# Mutating an antibody against a bacterial zinc ribbon protein

The target, a putative zinc ribbon domain-containing protein from bacteria: MHNNTCLACGMPLNDKSDFGMKNEQGSFCKHCITPDQKVKSCEEIFNGGVQFFMTAIPGTEKNFAERIVRKNMNNLPYWKKNKSLCLKGAIATDKEFQEILSKLG

The starting antibody Fv: VH: QVQLVQSGAEVKKPGSSVKVSCKASGYTFTSYFIEWVRQAPGQGLEWMGIIYLKTGFADYNQRFKGRVTITADESTSTAYMELSSLRSEDTAVYYCARASGLFGIVIDLWGQGTLVTVSS VL: DIVMTQTPLSLSVTPGQPASISCRSSQSLEYNGVSNFFHWYLQKPGQSPQLLIYEVSSRESGVPDRFSGSGSGTDFTLKISRVEAEDVGVYYCMQNLQTPVTFGQGTKLEIK

Folding the sequences together gives this model.
Amino acid sequence: MHNNTCLACGMPLNDKSDFGMKNEQGSFCKHCITPDQKVKSCEEIFNGGVQFFMTAIPGTEKNFAERIVRKNMNNLPYWKKNKSLCLKGAIATDKEFQEILSKLG
Amino acid sequence: QVQLVQSGAEVKKPGSSVKVSCKASGYTFTSYFIEWVRQAPGQGLEWMGIIYLKTGFADYNQRFKGRVTITADESTSTAYMELSSLRSEDTAVYYCARASGLFGIVIDLWGQGTLVTVSS
Amino acid sequence: DIVMTQTPLSLSVTPGQPASISCRSSQSLEYNGVSNFFHWYLQKPGQSPQLLIYEVSSRESGVPDRFSGSGSGTDFTLKISRVEAEDVGVYYCMQNLQTPVTFGQGTKLEIK
Repeated sequence: MHNNTCLACGMPLNDKSDFGMKNEQGSFCKHCITPDQKVKSCEEIFNGGVQFFMTAIPGTEKNFAERIVRKNMNNLPYWKKNKSLCLKGAIATDKEFQEILSKLG
Repeated sequence: QVQLVQSGAEVKKPGSSVKVSCKASGYTFTSYFIEWVRQAPGQGLEWMGIIYLKTGFADYNQRFKGRVTITADESTSTAYMELSSLRSEDTAVYYCARASGLFGIVIDLWGQGTLVTVSS
Repeated sequence: DIVMTQTPLSLSVTPGQPASISCRSSQSLEYNGVSNFFHWYLQKPGQSPQLLIYEVSSRESGVPDRFSGSGSGTDFTLKISRVEAEDVGVYYCMQNLQTPVTFGQGTKLEIK
């Protein structure tokens, strides 16, 4: 069994129902793909990431979650190739990011 | 087969508690959220709370705060919802549901529901 | 809490004809110019709810292409291009932008 991660958001792809698209670069989850099989906009995926962190760690402030998501997405292969203005702005420090990842297990 | 199977129907007296179980199979239990939603007879859907199974962190609808506890047991792939101080208004079908994803943690799989009847 | 208001609450449709259900939120579901925290569920008679449309316009696997979703901000629409007998049930909109997660009051679809 191969565990893949989504190239656009970094989510684990653990179940067949999580997959949206696969290409030569790798896999994308269904939440990062439009109905016509294109990667969603940076803004859409960013907004989803912010909600994910705030839900997964209750009490996480929105501005902090935003900085975490910018850090995460800027490091993902898809956004390194497809730079977007939506990811310009304050990012979390390496220490802040490591602390959040440890809380997510 | 990916599924959520809930415990059977219960009849309870006012003032007592109920604990509904929700057993997951066919997927990696700890990689998802479990949400609880109830539906009173002839009524719509009411969200009760959520648990992230990897961390055990839970959050609740403020309407139920103090009466509802959501827990999970990784070793048995089972989530639980306990509702205390039951009233007749708590008569409903209680659903567990699996959720994941970016945009608000989307429910994509529902259990079969558990009827809890509270009568005096 | 964000209140989700559906119209109509009941719909009776001749097979093969279109249907349209509207849902309005009490607050904008937009974040950074994009609305994604809005979903549709269908509860067929005697069944658990099932995901129909996620993130405004994406069809869940197995959902026929006669179902389409659209909208942004506070106004969202579910359309069925040609209603079939299997489409009967109660349709619920849902927002998960903020807790508590809230559902619309439901729209009952019946075949005329």

The site combines a hydrophobic stretch (F52, A56, I57, P58, L104) with polar and charged residues, including D15, D18, K30, H31, E44 and N47. Antibody residues are always marked VH or VL, and unmarked ones are the target's. Numbering is sequential along each chain. All structures and outcomes here are model predictions, untested by experiment.

## VL E60I

VL E60I, in CDR-L2, leaves predicted binding about the same. Glutamate forms a salt bridge with K30, while isoleucine has no lasting contact. The bridge may be dispensable because VH D108 also pairs with K30. The starting design remains the current lead.

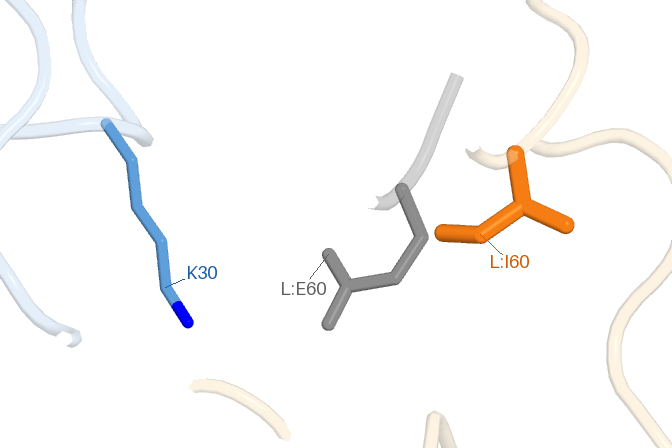
VL E60I beside K30, with the old side chain gray, the new one orange and the target blue. Here and below, any dashes link polar atoms that lie close in one sampled model; the text counts only contacts that most of the models share.

## VH K54Y and VH T55L

Together, these CDR-H2 mutations are predicted to impair binding severely. Both original residues rest against L104, and with the bulkier pair the model cannot place the antibody reliably. A hydrophobic neighbor apparently does not guarantee room for larger side chains.

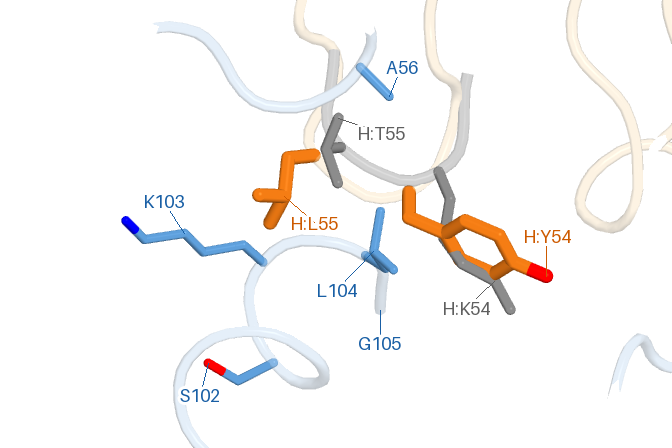
VH K54Y and VH T55L near A56, K103, L104 and G105.

## VL N36K

VL N36K, in CDR-L1, gives a poorer predicted binder. Asparagine nestles against E44 and hydrogen-bonds to it. Lysine forms a salt bridge instead, but VL Y31 loses its backbone hydrogen bond to N47. A compact fit may matter more here than charge pairing.

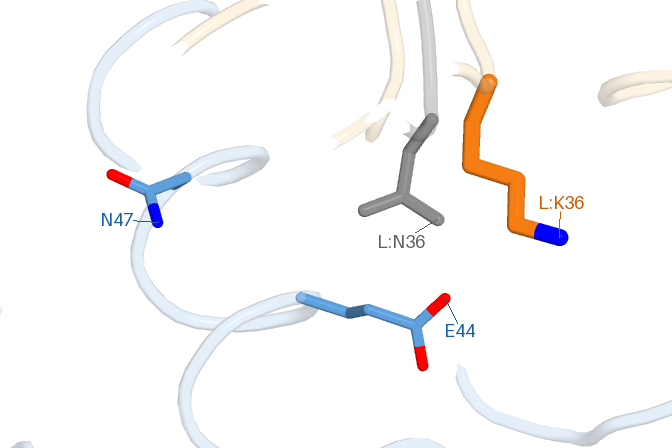
VL N36K with E44 and N47.

## VH K54D

VH K54D is expected to hurt greatly. Lysine's long chain lies against L104, whereas the aspartate design has no dependable pose. A short, acidic side chain is plausibly a poor partner for leucine.

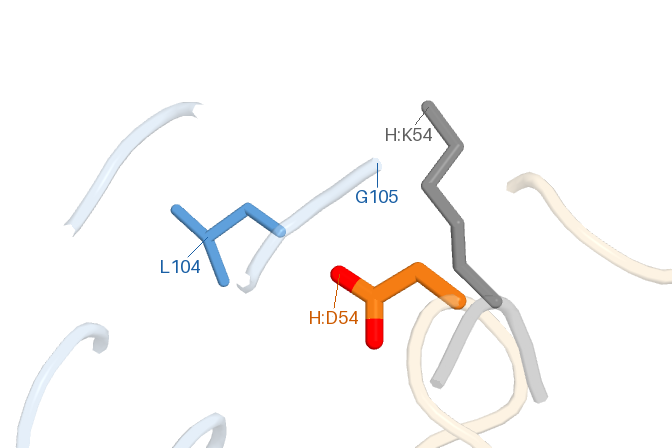
VH K54D overlaid on the earlier pose, near L104 and G105.

## VH K54W

VH K54W is predicted to weaken binding. Tryptophan keeps the L104 contact and reaches F52, but VH F33 loses the target's T55 and A56, and VH T55 loses L104. The large ring seems to fit at its neighbors' expense.

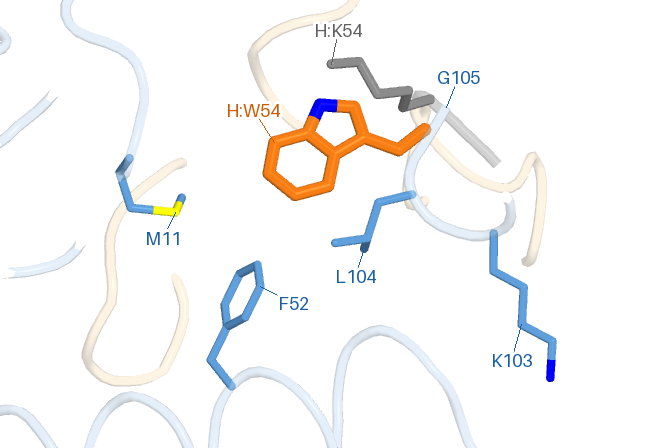
VH K54W among M11, F52, K103, L104 and G105.

## VH I34M and VL E30L

With VH I34M in CDR-H1 and VL E30L in CDR-L1, the design is a better predicted binder and becomes the current lead. Neither position steadily touches the target before or after. Elsewhere, VH T28 meets N14, and VH K54 trades L104 for a hydrogen bond to the G105 backbone. The benefit may be indirect and cannot be assigned to either mutation.

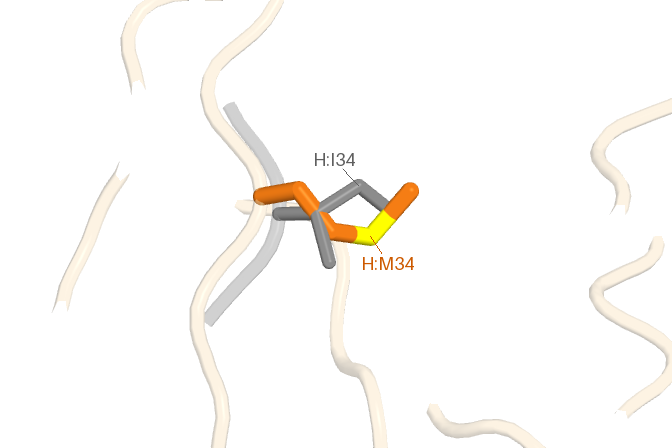
VH I34M, with no target residue close enough to draw.

## VH F33W and VL Y54Q

Pairing VH F33W in CDR-H1 with VL Y54Q in the framework makes binding far less likely, by the model. Tryptophan keeps phenylalanine's target partners, F52, T55 and A56. Tyrosine only grazes K30 and H31, and glutamine grazes K40. Repulsion may contribute, since VH R98 now sits near K30 and VL E55 near E44.

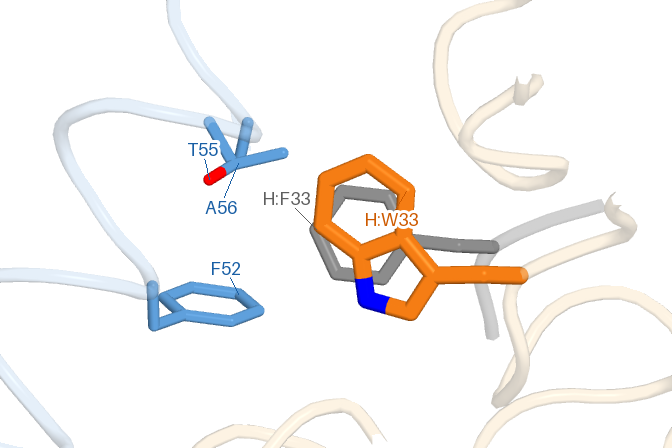
VH F33W against the target's F52, T55 and A56.

## VH I50V and VH F103L

Predicted binding hardly moves with VH I50V and VH F103L. In CDR-H2, valine brushes the target's T55 as isoleucine does. In CDR-H3, phenylalanine touches C9, I45, G48 and G49, while leucine keeps only G48. The contacts do not explain this tolerance, and neither mutation is kept.

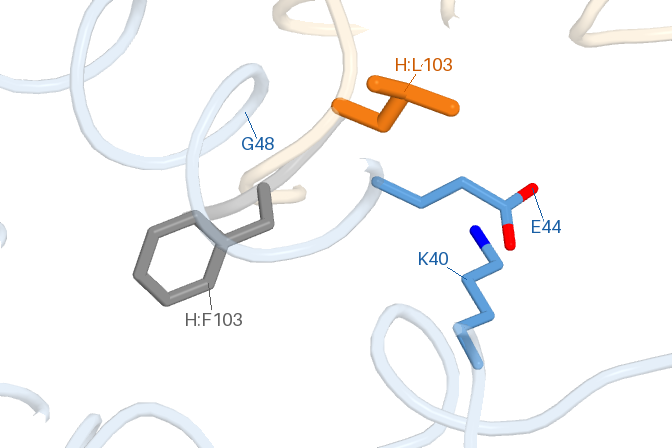
VH F103L near K40, E44 and G48, with the old binder overlaid on the new pose.

## VH Y32D and VH T55E

These mutations, in CDR-H1 and CDR-H2, are predicted to weaken binding sharply, and the model finds no convincing pose. In the current lead, VH Y32 hydrogen-bonds to D15 and D18, and VH T55 touches L104. One new carboxylate would face acids and the other a hydrophobe, so either could be responsible.

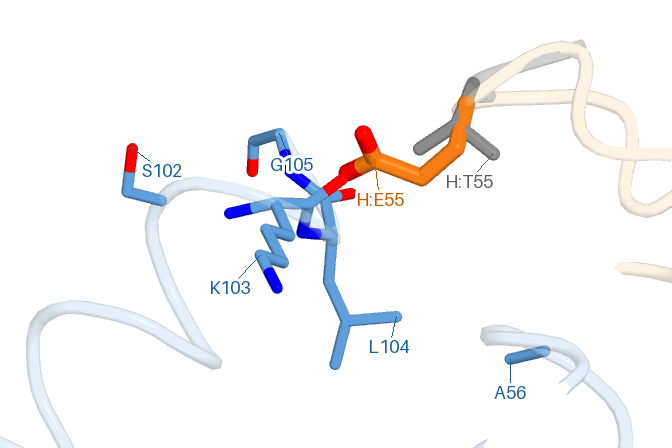
VH T55E overlaid on the earlier pose, near A56, K103 and L104.

## VL S35Y

VL S35Y, in CDR-L1, yields a far poorer predicted binder. Serine sits against N47 and hydrogen-bonds to it, while tyrosine merely skims K40. VH I105 also loses its hold on Q51, suggesting that the bulky ring disturbs more than its own loop.

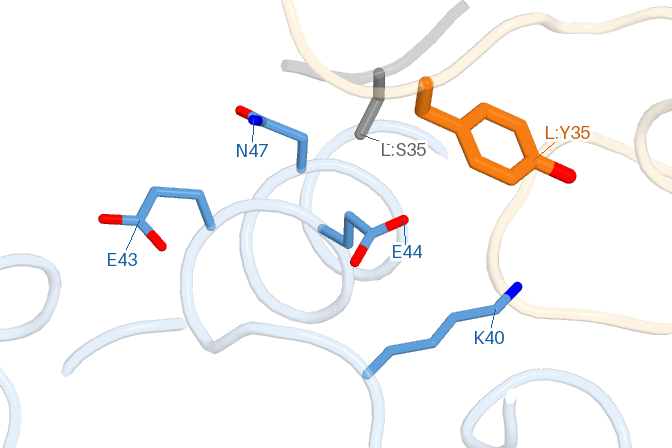
VL S35Y with K40, E43, E44 and N47.

## VH I105T and VL F37E

VH I105T in CDR-H3 and VL F37E in CDR-L1 are together expected to hurt badly. Isoleucine lies against the target's Q51, F52 and T55, and phenylalanine against N47 and Q51. The new design cannot be placed with confidence, perhaps because both replacements remove nonpolar surface from this helical face.

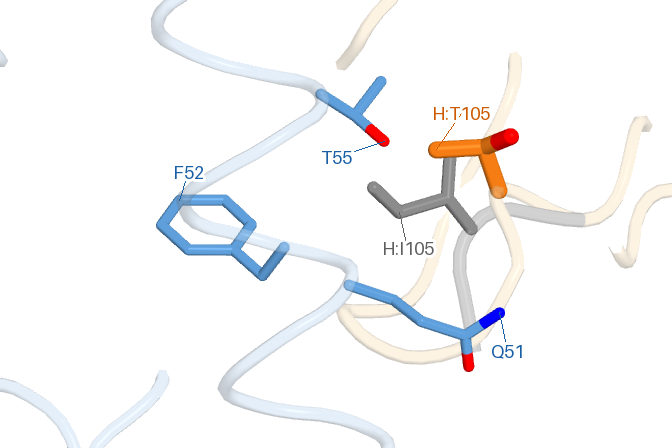
VH I105T beside the target's Q51, F52 and T55.

## VH Y52I and VL N32S

This pair is predicted to impair binding. In CDR-H2, tyrosine spans F52, A56 and L104, but isoleucine reaches only L104. In CDR-L1, asparagine's hydrogen bond to N47 gives way to a glancing contact from serine. Either shorter side chain could account for the decline.

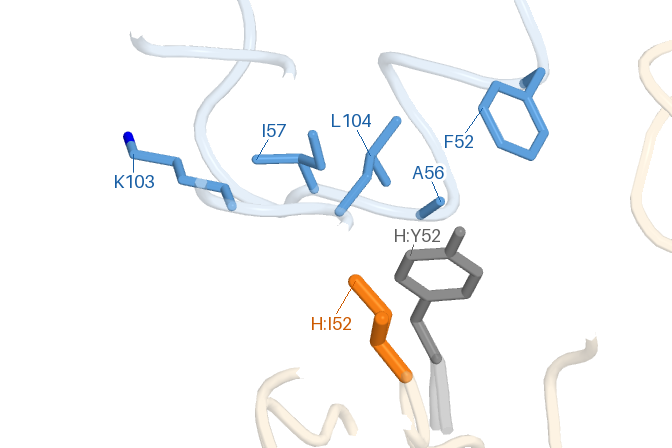
VH Y52I near F52, A56, I57 and L104.

## VH S100L

VH S100L, in CDR-H3, makes little difference to predicted binding and is not kept. Serine hydrogen-bonds to H31, and leucine leans against it instead. Histidine offers both polar atoms and a flat ring, so one interaction may substitute for the other.

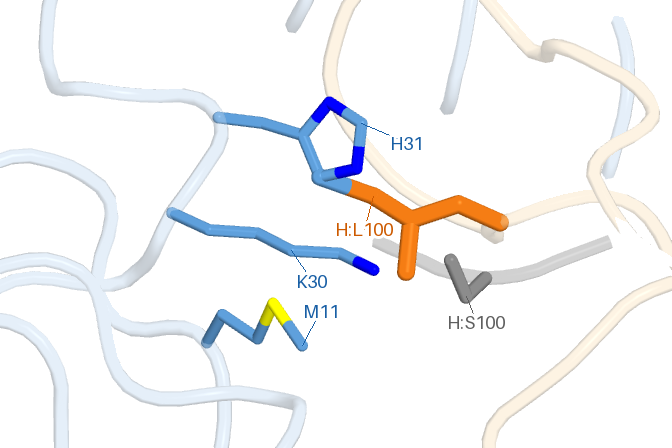
VH S100L with M11, K30 and H31.

## VH G26K

VH G26K, in CDR-H1, is predicted to strengthen binding and joins the current lead. Glycine only brushes D15, and lysine has no lasting contact. Elsewhere, VH Y32 gains N14 and VH R98 hydrogen-bonds to S17, while some other contacts lapse. A loop shift or longer-range attraction to D15 and D18 is possible, but the contacts do not settle it.

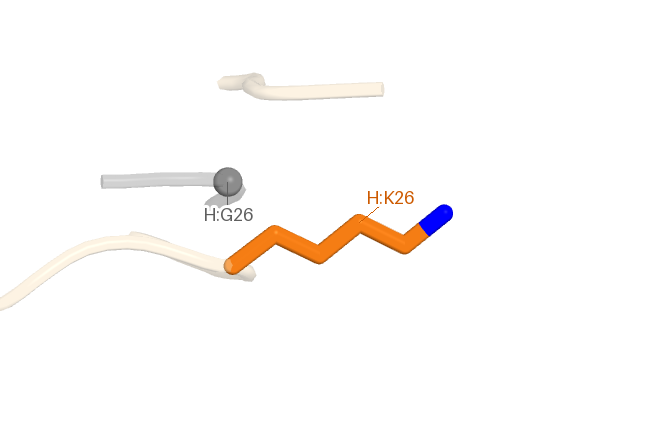
VH G26K, with no target residue near enough to show.

## VH R98N and VL E55A

With VH R98N in CDR-H3 and VL E55A in CDR-L2, the design is much less likely to bind, by the model. Arginine forms a salt bridge with D15 and a hydrogen bond with S17; glutamate does likewise with K40 and H31. Neither replacement holds a contact. These losses probably explain the drop, though their shares are unknown.

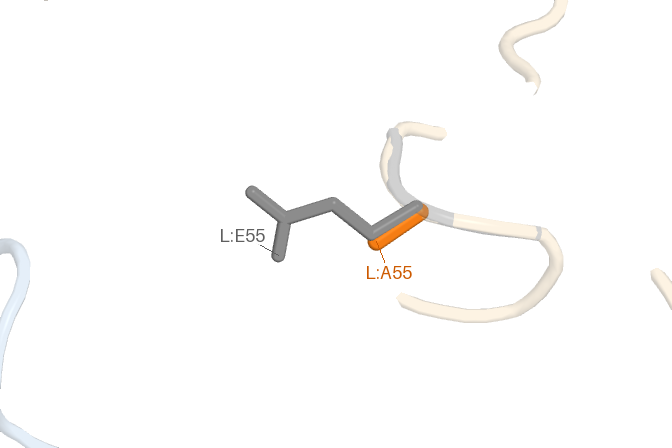
VL E55A, with the old binder overlaid on the new pose and no target residue close enough to draw.

## VH Y32A and VL S35V

The combination of VH Y32A and VL S35V is a poorer predicted binder. Alanine gives up tyrosine's contact with N14 and hydrogen bond to D18. Valine touches E44 but lacks the hydroxyl that serine offers N47. Either lost hydrogen bond could matter.

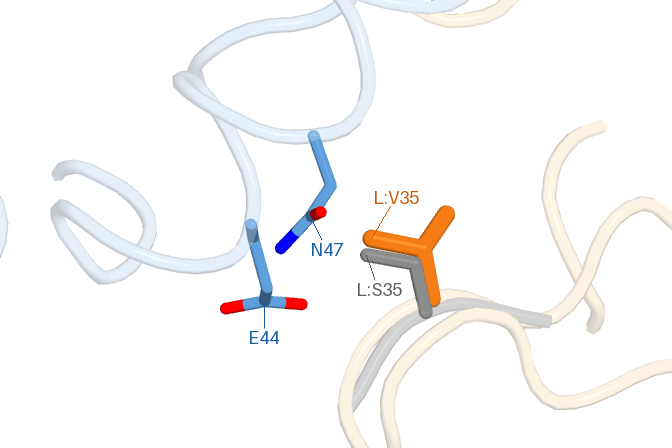
VL S35V beside E44 and N47.

## VH F57L

VH F57L, in CDR-H2, is predicted to be roughly neutral, so the current lead stands. Leucine covers I57 and P58 as phenylalanine does, suggesting that this patch does not require an aromatic ring.

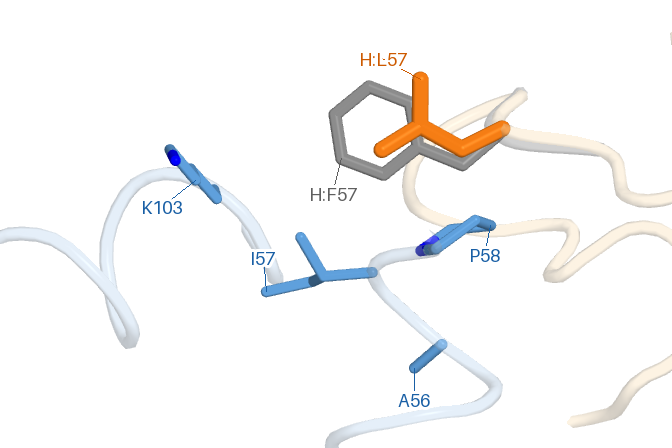
VH F57L near A56, I57, P58 and K103.

## VH L102K and VL Y31V

VH L102K and VL Y31V are together predicted to improve binding greatly, and both are kept. In CDR-H3, leucine touches C9, I45 and G48. Lysine instead lies along M11 and H31, hydrogen-bonds to the P12 backbone and forms a salt bridge with D18. In CDR-L1, valine retains tyrosine's N47 contacts but loses K62.

D15 also gains hydrogen bonds from VH T28 and VH Y32 while losing its salt bridge to VH R98. Lysine's new partners are a tempting explanation, but no design separates the two mutations.

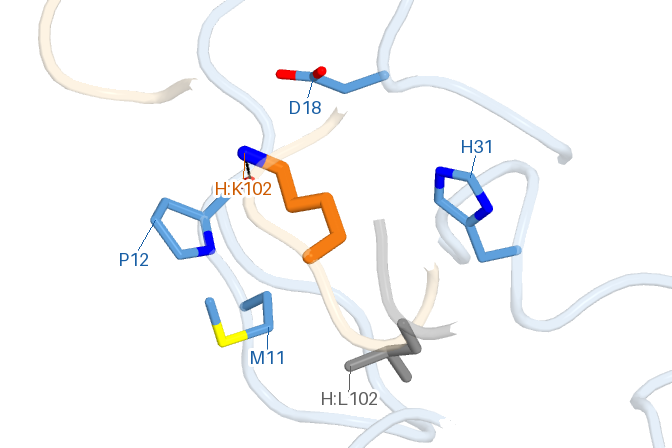
VH L102K with M11, P12, D18 and H31, with the old binder overlaid on the new pose.

## The resulting design

The best design carries VH G26K, VH I34M, VH L102K, VL E30L and VL Y31V. It is a far better predicted binder than the start, with a confidently modelled interface.

Its sequence: VH: QVQLVQSGAEVKKPGSSVKVSCKASKYTFTSYFMEWVRQAPGQGLEWMGIIYLKTGFADYNQRFKGRVTITADESTSTAYMELSSLRSEDTAVYYCARASGKFGIVIDLWGQGTLVTVSS VL: DIVMTQTPLSLSVTPGQPASISCRSSQSLLVNGVSNFFHWYLQKPGQSPQLLIYEVSSRESGVPDRFSGSGSGTDFTLKISRVEAEDVGVYYCMQNLQTPVTFGQGTKLEIK

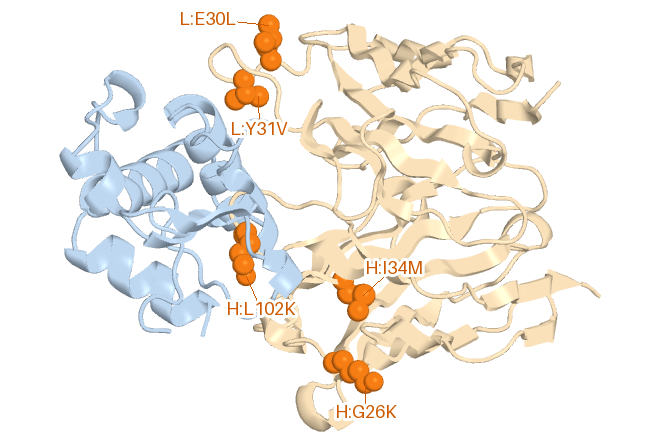
The whole complex, with the target pale blue, the antibody pale orange and mutated side chains as orange spheres.

## What this target wants

Around D15 and D18, the predictions favor hydrogen-bond donors and positive charge, supplied by VH T28, VH Y32 and VH K102, with VH R98 at neighboring S17. VL E55 and VH D108 provide acidic partners for K40 and K30.

Along Q51 to P58 and at L104, they favor keeping the nonpolar surfaces of VH F33, VH Y52, VH I105 and VL F37, though that evidence comes from paired mutations. VH 57 accepts phenylalanine or leucine, and lysine fares best of the residues tried at VH 54. Near E44 and N47, the preference is for compact polar side chains at VL 32, VL 35 and VL 36.

The predictions argue against bulky rings at VH 54 and VL 35, aspartate at VH 54 and lysine at VL 36. Every design that adds an acidic residue to the interface fares much worse, and even a new salt bridge can accompany weaker predicted binding when neighboring contacts are lost.